# Mutations at the interface of a nanobody with a bacterial CARDB domain-containing protein

A lone arginine supplied the only positively charged side chain in the site studied here, a patch of strands and serine-rich loops on a bacterial CARDB domain-containing protein. The binder was a 118-residue nanobody (VHH), numbered sequentially along its chain, as was the target. Every structure and outcome below came from computation, not from measurement.

Target sequence: MASGILGQSAPSASSNTTVYTVPSSILAVVNVMVINRSGSNPVNVRIALSGSSSPSTTEWIEYDVTVPPKGVVERTGMALQAGKRVVVYMSTGDTSVTVTGLEQSA

Starting nanobody: QVQLVESGGGLVQAGGSLRLSCAASRSVSNVILVGWYRQAPGKQRELVADILSDDSTKYADSVKGRFTIARDNAKNTAYLQMNSLKPEDTAVYYCNASIREYYEIDLWGQGTQVTVSS

The two are predicted to dock like this:
Amino acid sequence: MASGILGQSAPSASSNTTVYTVPSSILAVVNVMVINRSGSNPVNVRIALSGSSSPSTTEWIEYDVTVPPKGVVERTGMALQAGKRVVVYMSTGDTSVTVTGLEQSA
Amino acid sequence: QVQLVESGGGLVQAGGSLRLSCAASRSVSNVILVGWYRQAPGKQRELVADILSDDSTKYADSVKGRFTIARDNAKNTAYLQMNSLKPEDTAVYYCNASIREYYEIDLWGQGTQVTVSS
């Protein structure tokens, strides 16, 4: 079981990236932080909680939210069962994504 | 670095079978899951099947009863047995693995073509 940083990525633009997957027999409580490193370009951000790297429509919890240059978006305190993923999509390649949290036996 | 290599694709007639393999380039002790995805031309990539470390499995509705995912940890290999193939199964099939060394690493293979002729 783990706590702290569970996943980190600098995702490529315009593709889905899995940043964290909950292991078998684990309930995870996670926080997701996306930062836009660009000094000038906004980014459109999608975040999904999904059992697939190709999320269905209902699984997106952020969908093309605009994050200004040097901006941040956070979603916190999300409980996820085994096999669920934090999946992100970014319109630019200038972002960093960190998933932190706590894994506990379930 | 761990690399995933798919094999077993090819041309097959409808009703036929293929077995896809996904081999890791080295042993990995902390595999969270392995999955197969497919992408037909002009379509979004979709989950076909995955298997977690406790052997629990999930299948797309379109393949249930025809496809079986399995793994052989001794060989660092996962398999997708595809039976009763239909032309609609024609796609590039990709292996995906989530592994944890210090933190999660999301790995994709380069893909293998499956073509099902009528």

In the starting model, the nanobody's CDR1 rested on target Thr21 and Pro23, while CDR2 reached Ser24, Gly51, Ala82 and Gly83. CDR3 met the target's N-terminal strand, the stretch from Thr18 to Thr21, Glu103 and the lone arginine, Arg85. Framework residues lay against the target loop from Ser52 to Ser54. Each mutant was made from, and compared with, the current lead, initially this starting design. All mutations were in the nanobody.

## Leu33Tyr + Tyr103Arg

With Leu33Tyr + Tyr103Arg installed, the nanobody was predicted to be a far inferior binder. Leu33 in CDR1 had packed against target Thr21, and Tyr103 in CDR3 against target Gly7, but the mutant could not be placed reliably on the target. Either the bulkier ring or the new positive charge could have been responsible, and the starting design remained the current lead.

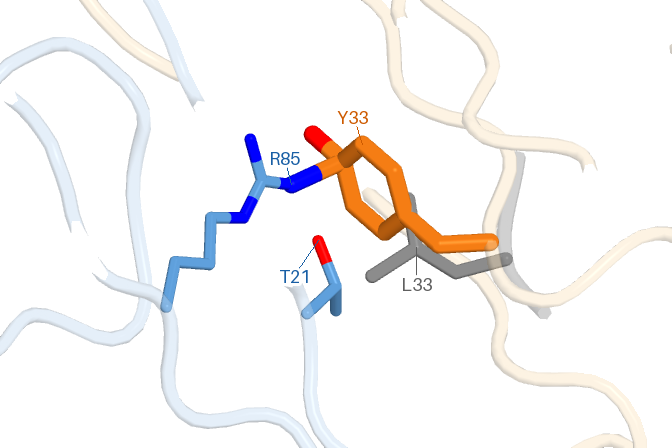
Leu33Tyr near target Thr21 and Arg85, with the old side chain in gray, the new one in orange and target residues in blue. These views use one predicted model apiece and draw its polar contacts as dashes; some don't hold up in repeat predictions, and the text doesn't count them.

## Arg100Lys

Arg100Lys was computed to be affinity-reducing and was set aside. Arg100 in CDR3 had formed a salt bridge with target Glu103, whereas lysine merely grazed target Leu6. Since both residues are positive, the bridge probably depended on the longer reach and broad guanidinium group of arginine.

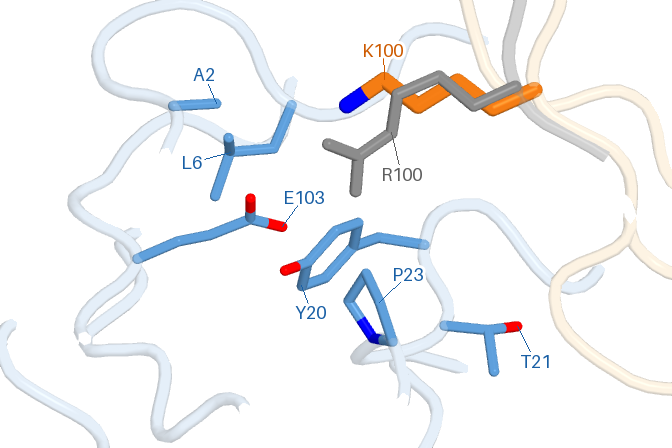
Arg100Lys with target Leu6, Glu103 and nearby residues.

## Ser98Asp

With Ser98Asp, the modelled hold on the target loosened, and the current lead was retained. Like the original CDR3 serine, aspartate hydrogen-bonded to target Thr21. It also packed against that residue, and nanobody Leu33 gained contact with target Arg85. These additions did not explain the decline, although a carboxylate may have been costly to strip of water beside an uncharged partner.

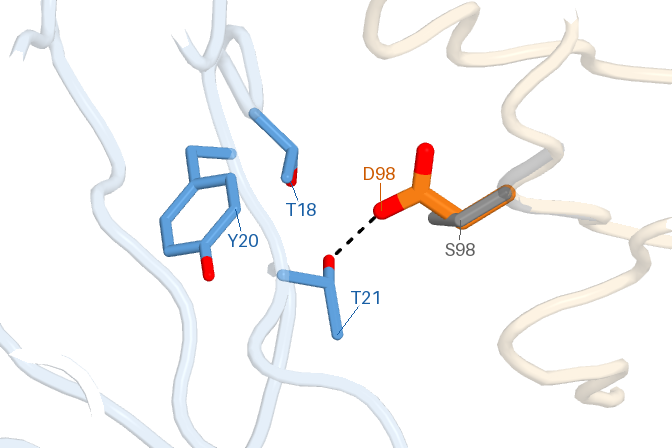
Ser98Asp beside target Thr18, Tyr20 and Thr21.

## Tyr103Phe

For the Tyr103Phe mutant, the interface was predicted to bind about as well as before. Tyrosine had rested on target Gly7, while phenylalanine made no persistent contact. Neither the hydroxyl nor that contact seemed to contribute much in this background, and the current lead kept its tyrosine.

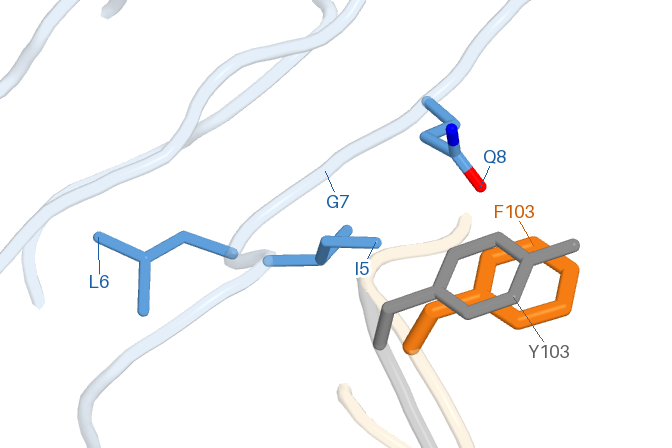
Tyr103Phe alongside the target strand from Ile5 to Gln8.

## Ile32Thr + Leu33Gly

Carrying Ile32Thr + Leu33Gly, the nanobody was expected to be a much poorer binder, and the pair was discarded. Ile32 had covered target Thr21 and Pro23, with Leu33 also touching Thr21. No dependable binding mode emerged for the mutant. Both mutations removed hydrophobic surface from CDR1, a plausible cause, though their shares could not be separated.

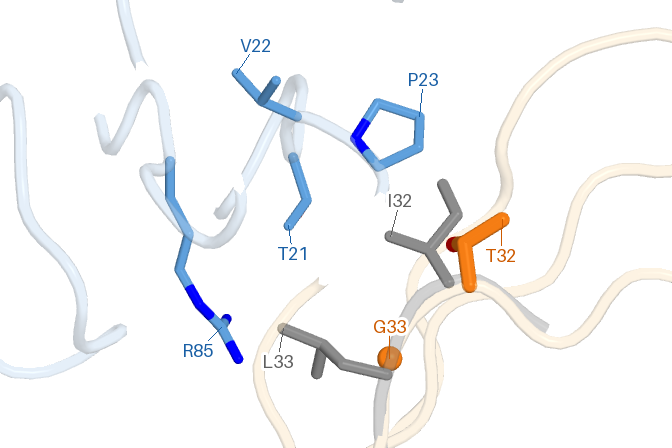
Ile32Thr + Leu33Gly, superimposed on the earlier design's pose, with target Thr21, Val22, Pro23 and Arg85.

## Asp106Asn

Asp106Asn was predicted to be essentially affinity-neutral and was not adopted. Either CDR3 side chain packed against target Thr18. Around target Arg85, nanobody Asn96 lost its hydrogen bond, while Asp50 gained a salt bridge and Leu33 a packing contact. Nanobody Tyr37 also settled against target Ser54. These exchanges may have roughly cancelled, and the charge at position 106 appeared dispensable at this stage.

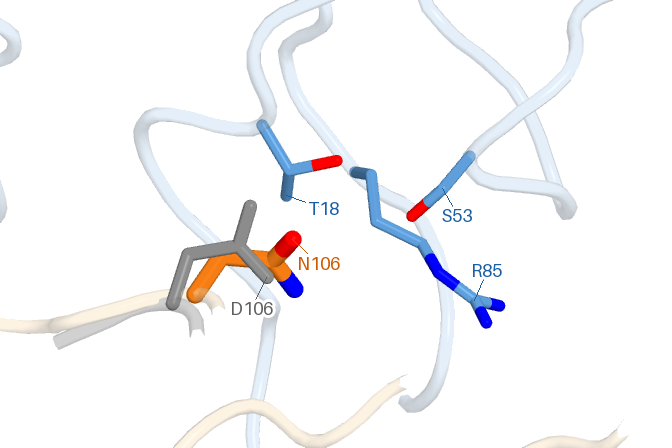
Asp106Asn with target Thr18, Ser53 and Arg85.

## Leu52Phe + Ser98Asp

Leu52Phe + Ser98Asp weakened the computed grip on the target and was not kept. Leu52 in CDR2 had packed against target Ala82 and Gly83, but phenylalanine touched only Gly83. Asp98 preserved the hydrogen bond to target Thr21. Nanobody Ser53 and the backbone of Asp54 lost their hydrogen bonds to target Ser24, and at target Arg85 a salt bridge from Asp50 replaced the bond from Asn96. The ring may have displaced CDR2, but Ser98Asp had been unfavorable alone, so the cost of phenylalanine remained uncertain.

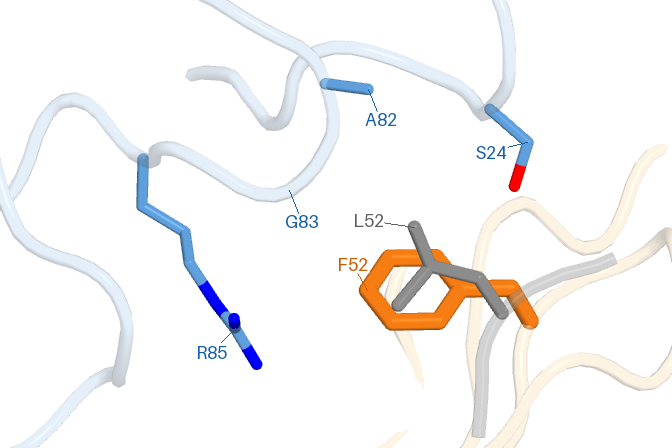
Leu52Phe with target Ser24, Ala82, Gly83 and Arg85.

## Leu52Gln + Asn96Trp

For the Leu52Gln + Asn96Trp mutant, the interface was expected to bind far worse, leaving the current lead in place. Leu52 had lain on target Ala82 and Gly83, and Asn96 in CDR3 had hydrogen-bonded to target Arg85. The mutant found no convincing orientation. A polar amide on a nonpolar patch, a large indole crowding the arginine, or both could have accounted for this.

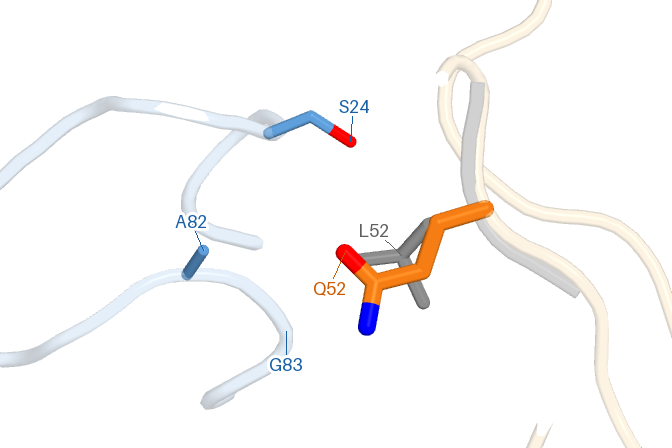
Leu52Gln, overlaid on the earlier design's pose, near target Ser24, Ala82 and Gly83.

## Leu33Glu

With Leu33Glu installed, the nanobody was predicted to be a greatly inferior binder, and the mutation was rejected. Leucine had packed against target Thr21, whereas the glutamate mutant yielded no trustworthy complex. Nearby target Arg85 apparently offered no rescue for the acid. Together with the tyrosine and glycine mutants, this suggested a need for a medium-sized hydrophobic side chain, although only glutamate was tested alone.

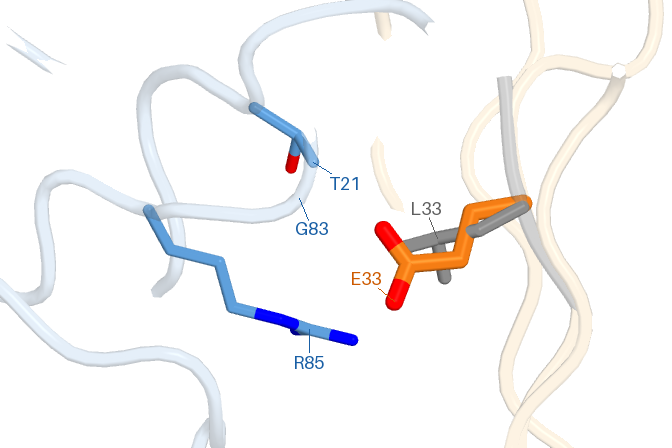
Leu33Glu, placed in the earlier design's pose, with target Thr21, Gly83 and Arg85.

## Asp50Asn

The computation marked Asp50Asn as affinity-reducing, so aspartate stayed. Asp50 in CDR2 had only brushed target Gly51. Asparagine hydrogen-bonded to that residue's backbone, but nanobody Lys58 lost its own bond there, so one donor simply replaced another. The negative charge may have helped to position Lys58 or to complement target Arg85.

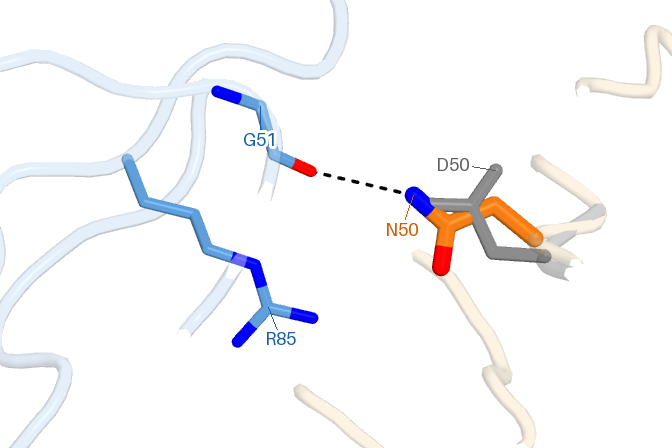
Asp50Asn near target Gly51 and Arg85.

## Asp54Thr + Ser98Leu

With Asp54Thr + Ser98Leu, the predicted hold loosened drastically, and neither mutation was carried forward. Asp54 in CDR2 had packed against target Ser24 and hydrogen-bonded to it through both backbone and side chain, while Ser98 had bonded to target Thr21. The mutant's placement was too uncertain to assign contacts. Leucine lacks a hydrogen-bonding side chain and threonine offers a different geometry from aspartate, so either site could have suffered.

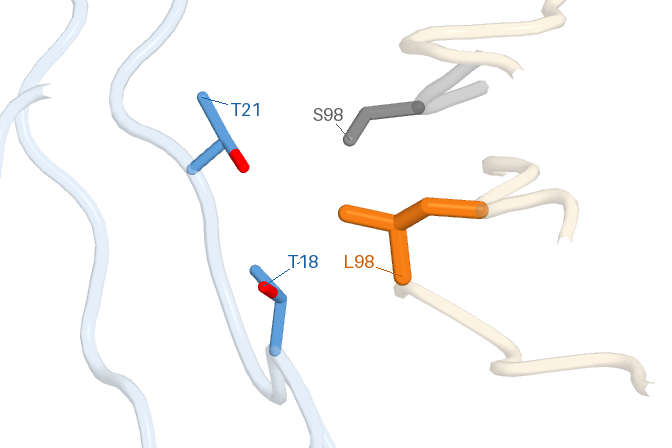
Ser98Leu beside target Thr18 and Thr21.

## Ile32Val + Tyr103Trp

For the Ile32Val + Tyr103Trp mutant, the modelled interface bound worse, and the current lead stood. Valine retained isoleucine's packing on target Thr21 and Pro23, while tryptophan rested on target Gln8 in place of Gly7. Thinner coverage by valine or a poorer fit of the larger ring may have mattered, but the contacts did not distinguish them.

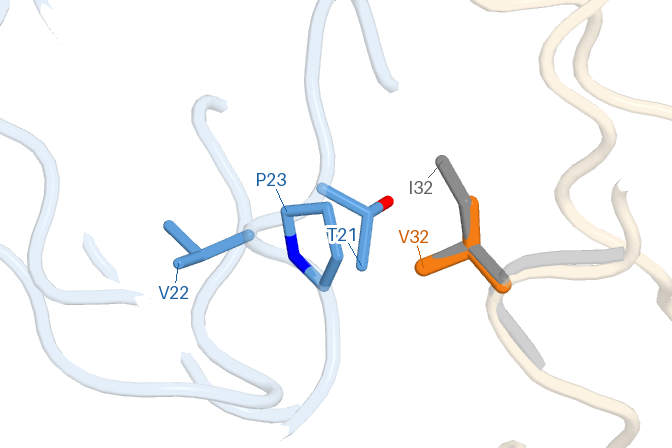
Ile32Val against target Thr21, Val22 and Pro23.

## Glu104Thr

With Glu104Thr installed, the nanobody was predicted to be a superior binder, and this mutant became the current lead. Threonine preserved the CDR3 glutamate's backbone-to-backbone hydrogen bond with target Leu6, its packing on Tyr20 and its bond to the Thr21 backbone. It gave up the other contacts with Thr21, and the backbone of nanobody Asp54 lost its bond to target Ser24.

Elsewhere, nanobody Ser98 now packed on target Thr21, Tyr103 packed on Leu6, and Asp106 formed a salt bridge with Arg85. Glutamate had lacked a positive partner, so a neutral residue may have kept the useful bonds without the cost of burying a charge.

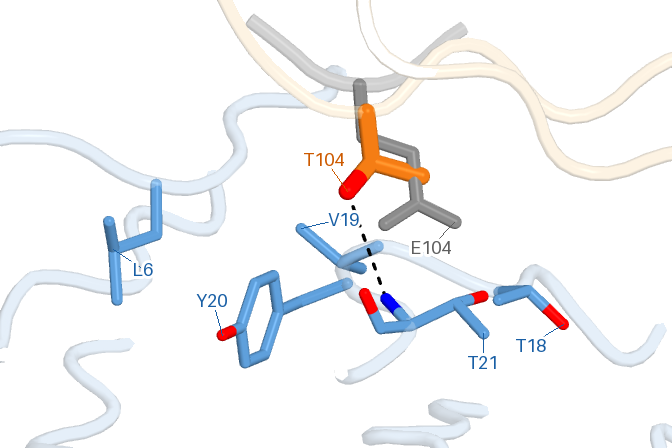
Glu104Thr with target Leu6 and the stretch from Thr18 to Thr21.

## Tyr102Glu + Thr104Gln

Tyr102Glu + Thr104Gln was computed to be affinity-enhancing, and the double mutant became the current lead. Neither tyrosine nor glutamate at CDR3 position 102 touched the target consistently. Glutamine kept threonine's bonds to the backbones of target Leu6 and Thr21 and its packing on Tyr20, and it restored packing on Thr21. Nanobody Ser98 ceased to pack there, while Asp54 gained backbone and side-chain hydrogen bonds to target Ser24.

Glutamine plausibly combined the reach of glutamate with the neutrality of threonine. An indirect contribution from Glu102 could not be excluded, however, because neither mutation was made alone.

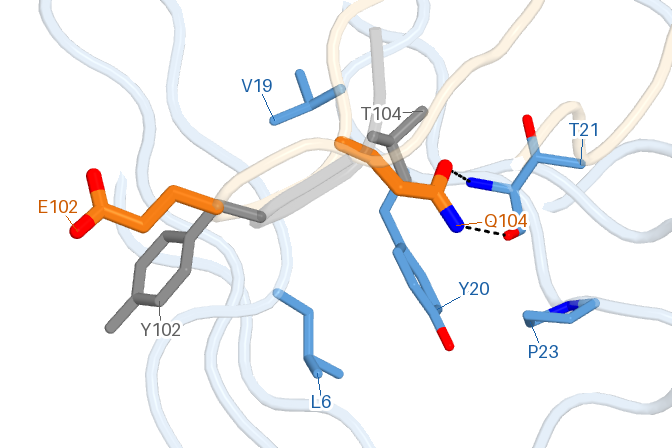
Tyr102Glu + Thr104Gln with target Leu6, Tyr20, Thr21 and neighboring residues.

## Ile32Ser + Arg100Tyr

With Ile32Ser + Arg100Tyr, the expected hold on the target slackened greatly, and the pair was dropped. Ile32 had packed on target Thr21 and Pro23, and Arg100 had paired with target Glu103. No credible docking arrangement remained. Serine offers little hydrophobic surface and tyrosine cannot form a salt bridge, so both may have contributed.

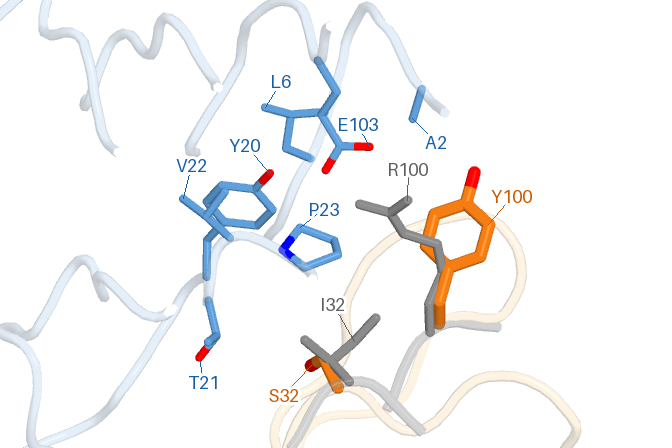
Ile32Ser + Arg100Tyr with target Thr21, Pro23, Glu103 and surrounding residues.

## Ile32Lys

For the Ile32Lys mutant, the interface was predicted to bind far worse, and isoleucine was retained. Its packing on target Thr21 and Pro23 gave way to a complex that could not be modelled with confidence. A flexible, charged chain presumably suited this uncharged surface poorly. The result was consistent with the other mutants at position 32, among which only the hydrophobic valine had preserved a defined interface.

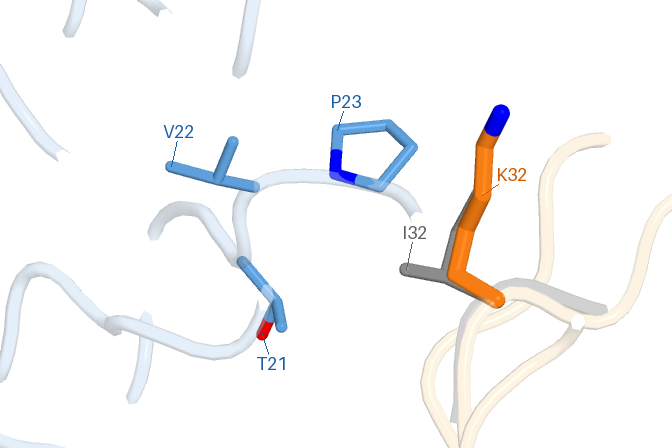
Ile32Lys, superimposed on the earlier design's pose, beside target Thr21, Val22 and Pro23.

## The final design and the preferences of the target

The best design overall differed from the start by Tyr102Glu + Glu104Gln, having passed through threonine at position 104. It was predicted to bind far better than the starting nanobody, and its interface was modelled with confidence.

Final nanobody: QVQLVESGGGLVQAGGSLRLSCAASRSVSNVILVGWYRQAPGKQRELVADILSDDSTKYADSVKGRFTIARDNAKNTAYLQMNSLKPEDTAVYYCNASIREEYQIDLWGQGTQVTVSS

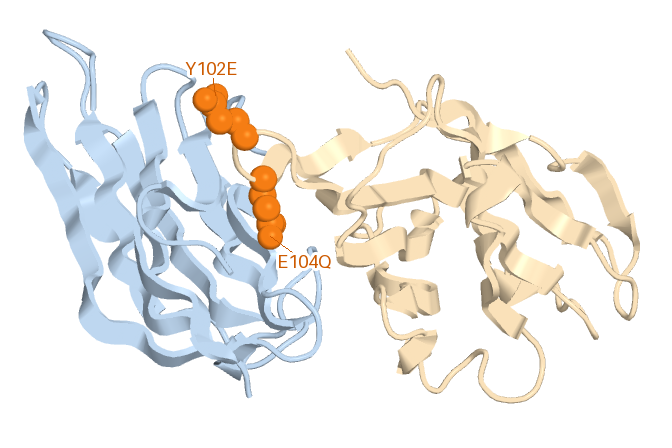
The whole final complex, with the target in pale blue, the nanobody in pale orange and the side chains that differ from the start as orange spheres.

The predictions favored a binder that surrounded target Thr21 with uncharged side chains. Aliphatic Ile32 and Leu33 packed against it, with Ile32 extending over Pro23, and small, polar Ser98 supplied a hydrogen bond. Position 104 was best served by a neutral polar residue that bonded to the backbones of target Leu6 and Thr21 and packed on Tyr20. Glutamine, accompanied by Glu102, fared best.

Charges were favored where they had a likely partner: Arg100 opposite target Glu103, and Asp50 near target Arg85. Asp106 also paired with Arg85 in the final model, although asparagine had been tolerated earlier. Nanobody Leu52 on target Ala82 and Gly83, Asp54 at Ser24, and Asn96 at Arg85 appeared worth keeping, but they were replaced only in double mutants. The framework contacts with the target's serine loop went untested.

The predictions argued against lysine at nanobody positions 32 and 100, against acidic residues at 33, 98 and 104, and against neutralizing Asp50. Less directly, they also disfavored shrinking the hydrophobic CDR1 pair or introducing bulky rings at positions 33, 52 and 96.